User: The target is the Alphaproteobacterial protein GrpE: MTIPDENEKPAEGEMPEPPATENEAQTGDPTPAAETPTEEVAEAALARELAETKDKLLRTLAEMENLRARTKREEEQARKFAIADFARAILSVADNLHRAIENTPDLAGVSDEALKALIEGVAITERDLLATLDRYNIQKIDPMGEKFNHDFHQAMFEVETAKAPPGTVVEVMQIGYTLNDRLLRPAMVGVAKAATGGKEGDGAPHVDTEA
The starting minibinder is: RSREERRRELRELADILSAQRERLAEIVAEFEKRIEGYPEDEQERLREEMNELVSGVLDELEDLEDEVDRLRRAL

Predicted complex (target, then binder):
Amino acid sequence: MTIPDENEKPAEGEMPEPPATENEAQTGDPTPAAETPTEEVAEAALARELAETKDKLLRTLAEMENLRARTKREEEQARKFAIADFARAILSVADNLHRAIENTPDLAGVSDEALKALIEGVAITERDLLATLDRYNIQKIDPMGEKFNHDFHQAMFEVETAKAPPGTVVEVMQIGYTLNDRLLRPAMVGVAKAATGGKEGDGAPHVDTEA
Amino acid sequence: RSREERRRELRELADILSAQRERLAEIVAEFEKRIEGYPEDEQERLREEMNELVSGVLDELEDLEDEVDRLRRAL
């Protein structure tokens, strides 16, 4: 509130603040409604302080809500990563079952019915594992004969060959997988490189393979 | 095919099957440790997903190991 102090005549122009007050309710100088002008200043200061406190409260509540939302997203992502890590570890079992089947290829001609049934059982076990992975949206990447794709394949070595255009996958060392269309494990591949030099290297056909 | 080659093939197959059963058990144990910090209801849900992925394959591997052992004893 004002003032005034009333009458600052001479040396008093010292501040513009509504500073001091000095009296009580007399019609004279002091404002009696000390309760009137001084109370209005005090009420305005309390109202300002209340408004500032409310603003701080509202900002704090907004910050808490933002933290809660971020924490919830982080928990959901951590769960997705845990499942992905588990699925990634299981791929080694799928790889080893597949390798066991490939390493006994002459069993197709085997007359031993019991051994043949065992290998068929391993193949069924591999198939059931892959079907279960598929139910969880874990899909194979088997890029034999396709062009190398940096997003889904990792080149382990190059193979000099005239049988495929340069940049074509000609060996698959390890099958890759996606989870929900995101890369879980790249396919580890050997990629074709232009055959060097020899006169005979040019005779290899590549017409039977899409590049 | 000679009996000795058959014995070698059965031994190799038995070793592969046993190694995969052990690898699956390790994978399960590692997963259980990884989820210990999760809320309890999330742990249970994740265990159910894990069990759906592996329990059938574990049972099939055990059955195949038993059959291989039976055939090896018959040789």
Which site are we looking at?

Model: A mostly helical region of GrpE, from about Glu75 to Tyr136. The binder has two helices joined by a loop and starts without a reliable pose. Every structure and binding effect here is computed, not measured. Each design is compared with the incumbent, the best so far, and substitutions are always in the binder.

User: What do Arg1→Gly and Gln20→Met do?

Model: Together they are predicted to destabilize the complex. They remove a charge at the N-terminus and an amide in the first helix, but neither version docks reliably, so contacts offer no explanation.

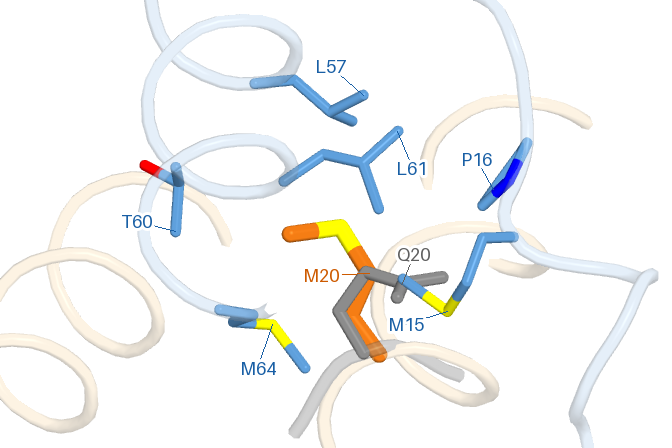
Gln20→Met near target Leu57, Leu61 and Met64, with the old binder laid onto the new pose (old side chain gray, new orange, target residues blue). Only one of the repeated predictions is pictured each time, with dashes for its possible hydrogen bonds; a bond that most other predictions lack is treated as absent in the text.

User: And Phe31→Trp with Val54→Ala?

Model: The pair is predicted to destabilize the complex. A ring grows in the first helix and a hydrophobic side chain shrinks in the second, with the binder's placement still uncertain.

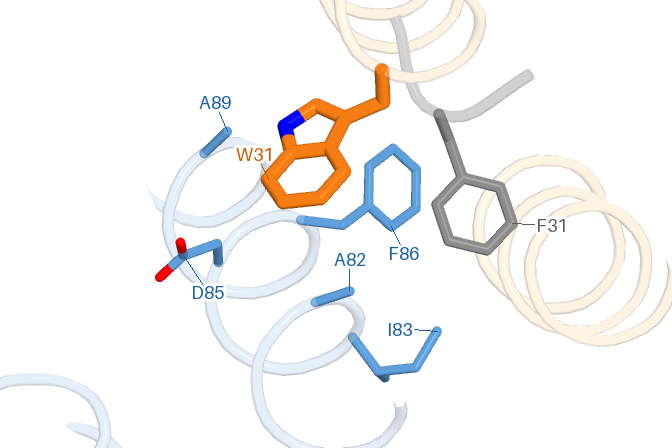
Phe31→Trp beside target Ala82, Ile83 and Phe86.

User: What about Phe31→His alone?

Model: Destabilization is predicted. Histidine is smaller and more polar than phenylalanine, but there is no dependable interface on which to judge it.

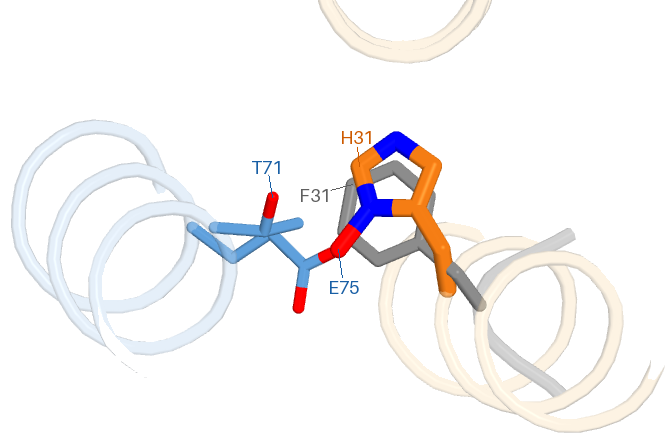
Phe31→His near target Thr71 and Glu75, with the old binder laid onto the new pose.

User: Suppose Arg6→Gln accompanies Gln20→Met.

Model: That is predicted to destabilize the complex, and the pose stays unresolved. Both designs with Met20 fare worse, though each carries another change in the first helix.

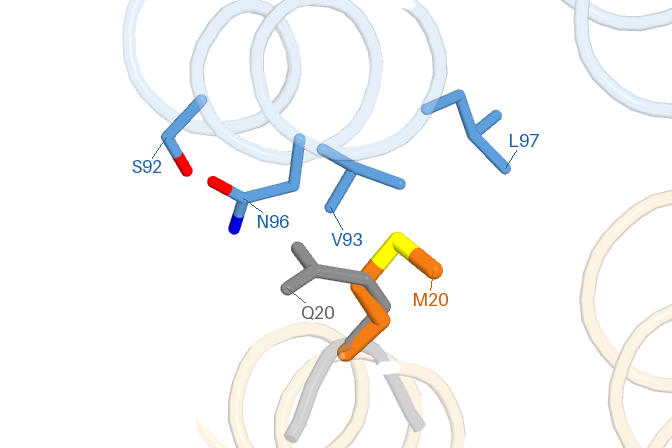
Gln20→Met beside target Ser92, Val93, Asn96 and Leu97.

User: How do Leu53→Met and Glu60→Val fare?

Model: They are predicted to destabilize the complex. Valine suits a helix less well than glutamate, which could matter in this second helix, but no reliable pose supports an explanation.

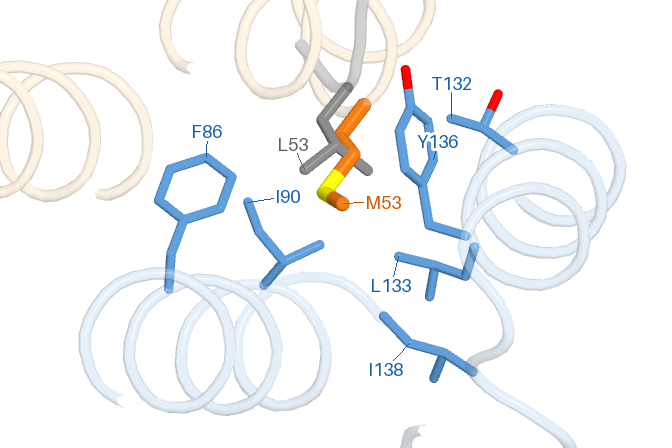
Leu53→Met among target Phe86, Thr132 and Tyr136.

User: And Leu71→Met?

Model: Predicted stability is about unchanged. This conservative swap near the end of the second helix leaves the docking uncertain, and the starting design remains the incumbent.

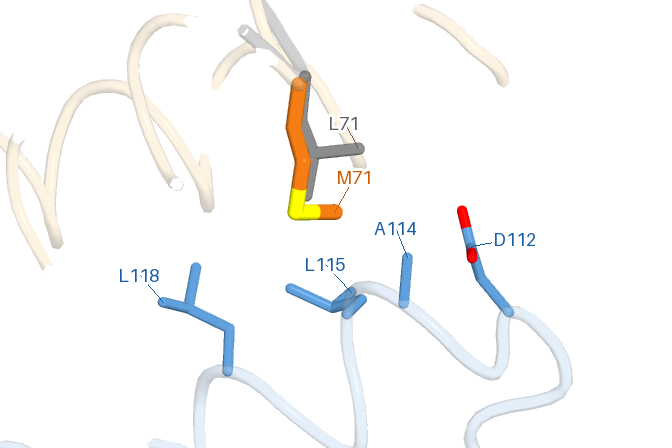
Leu71→Met near target Ala114, Leu115 and Leu118.

User: What happens with Glu9→Ile and Glu52→Asp?

Model: They are predicted to stabilize the complex, and this design becomes the incumbent. A credible pose emerges. In the first helix, Ile9 rests against target Leu115, a hydrophobic partner that plausibly suits it better than glutamate. In the second, the shorter Asp52 touches target Tyr136 and hydrogen-bonds to it. Either substitution, or both, could be responsible.

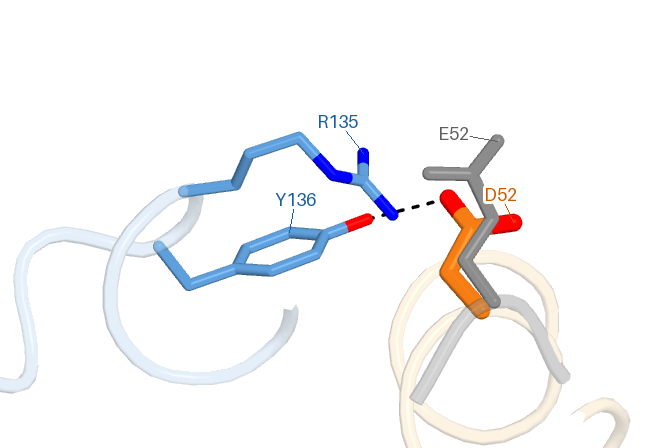
Glu52→Asp beside target Arg135 and Tyr136.

User: What about Gln20→Val with Met50→Trp?

Model: The prediction is that they destabilize the complex. In the incumbent, Gln20 lies against target Val93 and Asn96, hydrogen-bonding to the latter, while Met50 meets target Phe86. Valine cannot make that side-chain bond, and tryptophan may be too bulky. The binder no longer docks reliably.

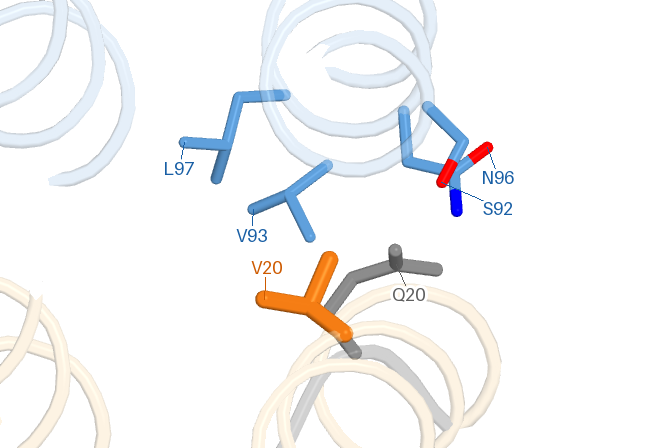
Gln20→Val beside target Val93 and Asn96.

User: And Pro39→Val with Glu67→Ser?

Model: These are predicted to destabilize the complex greatly. The incumbent's Pro39 has no lasting target contact but may shape the loop, while Glu67 leans on target Leu118, which a short serine might not reach. The pose becomes uncertain, and the two effects cannot be separated.

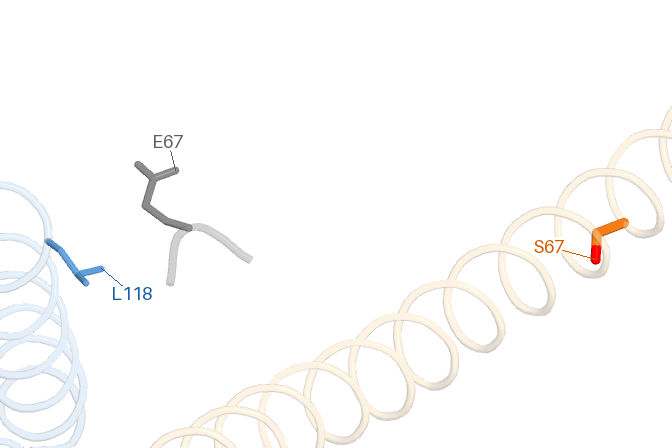
Glu67→Ser near target Leu118, with the variant laid onto the earlier design's pose.

User: What does Arg23→Gln do?

Model: It leaves predicted stability essentially as it is. Like arginine, glutamine in this first-helix position touches target Val93, and it adds a hydrogen bond to target Ser92. The positive charge seems dispensable, but the new bond brings no net gain, so Arg23 stays.

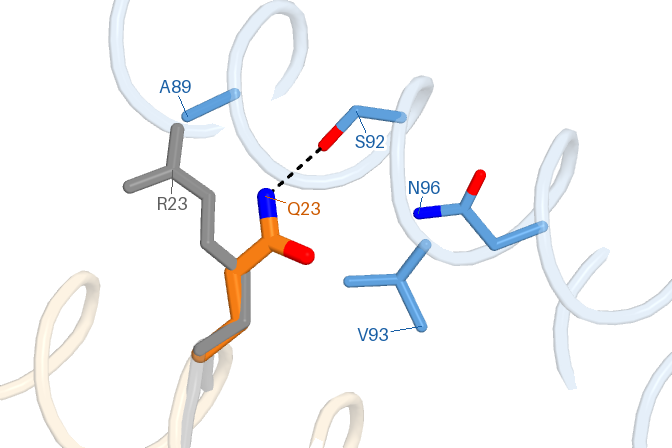
Arg23→Gln beside target Ser92 and Val93.

User: How about Tyr38→Ile?

Model: This substitution is predicted to stabilize the complex greatly, giving a new incumbent. In the loop, Tyr38 touches target Arg79 and Ala82, whereas Ile38 keeps only Arg79. Elsewhere, binder Leu53 gains contact with target Thr132, and binder Leu61 with target Thr125. The smaller loop residue may let the second helix settle more closely against GrpE.

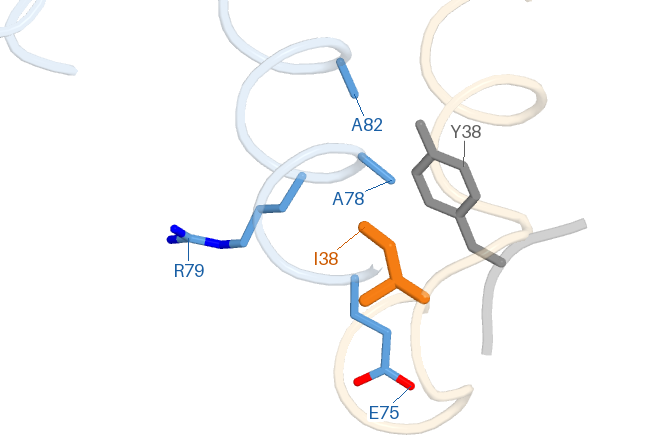
Tyr38→Ile near target Ala78, Arg79 and Ala82.

User: And Ile27→Tyr with Gly37→Asn?

Model: A large destabilization is predicted. In the first helix, Tyr27 meets target Phe86 and Ala89, as isoleucine does, and binder Val28 also reaches Phe86. However, binder Arg23, Leu24 and Leu53 lose target Val93, Ile90 and Thr132, respectively. The ring may wedge the surfaces apart. Position 37 has no consistent target contact either way, but replacing glycine could strain the loop.

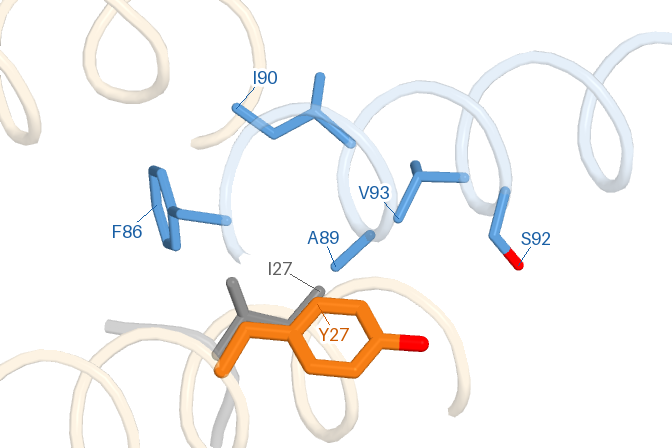
Ile27→Tyr beside target Phe86, Ala89 and Ile90.

User: What about Phe31→His together with Leu53→Ile?

Model: The combination is predicted to stabilize the complex and takes over as incumbent. His31 keeps phenylalanine's contacts with target Ala82 and Phe86 but loses Ile83. Ile53, like leucine, meets target Phe86, Thr132 and Tyr136. Binder Arg23 gains a hydrogen bond to target Ser92, while binder Leu61 loses target Thr125. The fit around Phe86 may improve, though the contacts do not clearly explain the gain. His31 alone fares worse in the starting design, but that background is too different to assign the credit to Ile53.

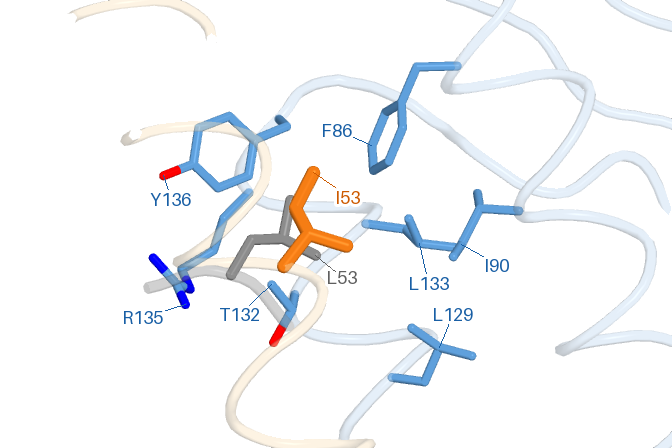
Leu53→Ile among target Phe86, Thr132 and Tyr136.

User: What does Leu71→Met do in this background?

Model: The complex is predicted to be about as stable as before. Met71 keeps leucine's contact with target Ala114 and adds Leu115, while binder Arg6 loses target Asp112. These changes may offset each other, and Leu71 stays.

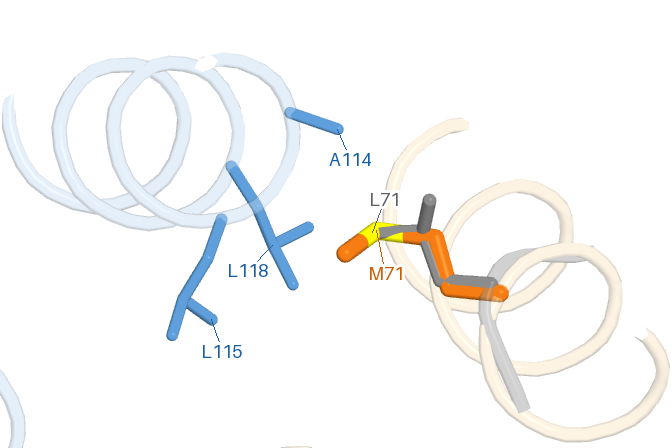
Leu71→Met beside target Ala114 and Leu115.

User: And Ile27→Ala with Glu49→Ile?

Model: Little change in stability is predicted, so neither is kept. Ile27 touches target Phe86, Ala89 and Ile90, while alanine reaches only Phe86. In the second helix, Ile49 lies on target Tyr136 as glutamate does, and elsewhere binder Gln20 gains target Val93. A small residue at 27 seems tolerable, although Ile49 could be masking a cost.

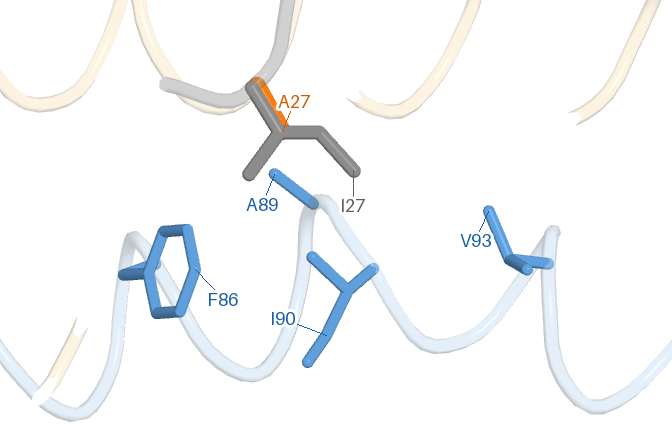
Ile27→Ala near target Phe86, Ala89 and Ile90.

User: What about Ile27→Phe?

Model: It is predicted to destabilize the complex severely. Phenylalanine touches the same target Phe86, Ala89 and Ile90, so the contacts alone do not explain this. Taken with the tyrosine design, it suggests that the space suits a compact side chain and accommodates a rigid ring poorly.

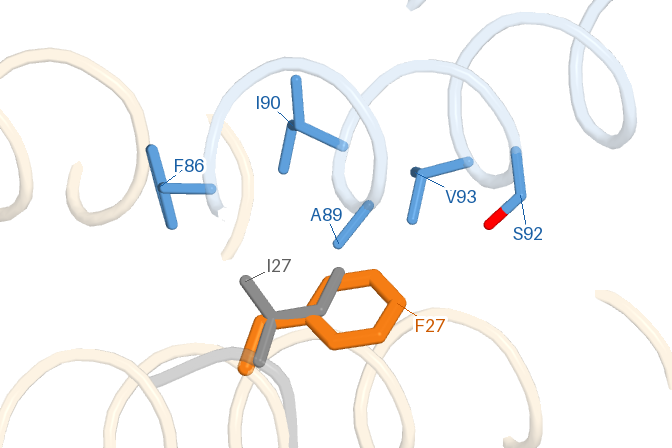
Ile27→Phe beside target Phe86, Ala89 and Ile90.

User: And Ala19→Leu?

Model: Predicted stability hardly moves, and the incumbent stands. Neither residue at this first-helix position consistently touches GrpE, so the added hydrophobic surface apparently has no partner.

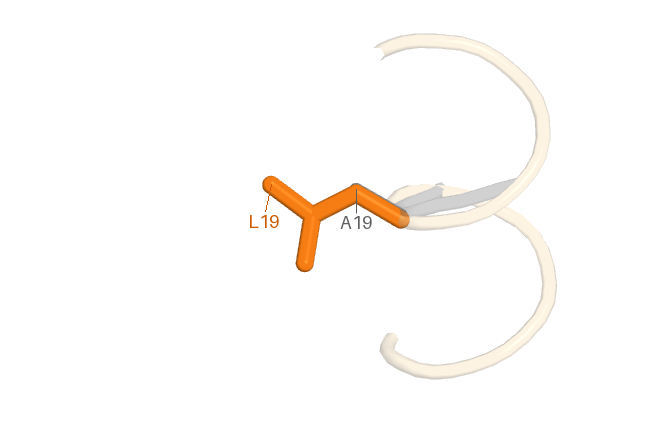
Ala19→Leu, with no target residue close enough to be drawn.

User: Which design is best overall?

Model: The one carrying Glu9→Ile, Phe31→His, Tyr38→Ile, Glu52→Asp and Leu53→Ile. It is predicted to form a far more stable complex than the starting design, with a well-defined interface. Its sequence is: RSREERRRILRELADILSAQRERLAEIVAEHEKRIEGIPEDEQERLREEMNDIVSGVLDELEDLEDEVDRLRRAL

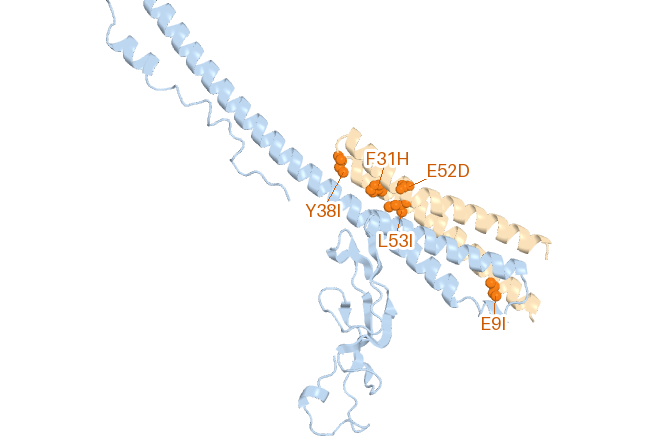
The whole final complex, with the target pale blue, the binder pale orange and side chains that differ from the start as orange spheres.

User: What does this target want from a binder?

Model: The predictions favor two helices presenting mostly aliphatic side chains. Binder Ile27, His31, Met50, Ile53 and Val54 surround target Phe86, and Leu24 covers target Val93. Further along, binder Ile9 and Leu10 meet target Leu115, while binder Leu13, Leu64, Glu67 and Val68 gather on target Leu118. In the loop, isoleucine is strongly preferred to tyrosine at 38, against target Ala78 and Arg79.

Polar partners complete the modelled interface. Binder Gln20 hydrogen-bonds to target Asn96, and binder Arg23 to target Ser92, where glutamine also serves. Binder Asp52 pairs with target Arg135 and Tyr136. Salt bridges also join binder Arg6, Arg34 and Glu42 to target Asp112, Asp85 and Arg79, respectively. Many of these positions are never varied alone, so their individual importance is uncertain.

The clearest thing to avoid is a large aromatic ring at 27. Replacing Gln20 with a hydrophobic residue, or altering Gly37, Pro39 or Glu67, also looks risky, though that evidence comes only from paired substitutions. Overall, the predictions favor compact side chains that fit closely, and an extra contact alone is no guarantee of a more stable complex.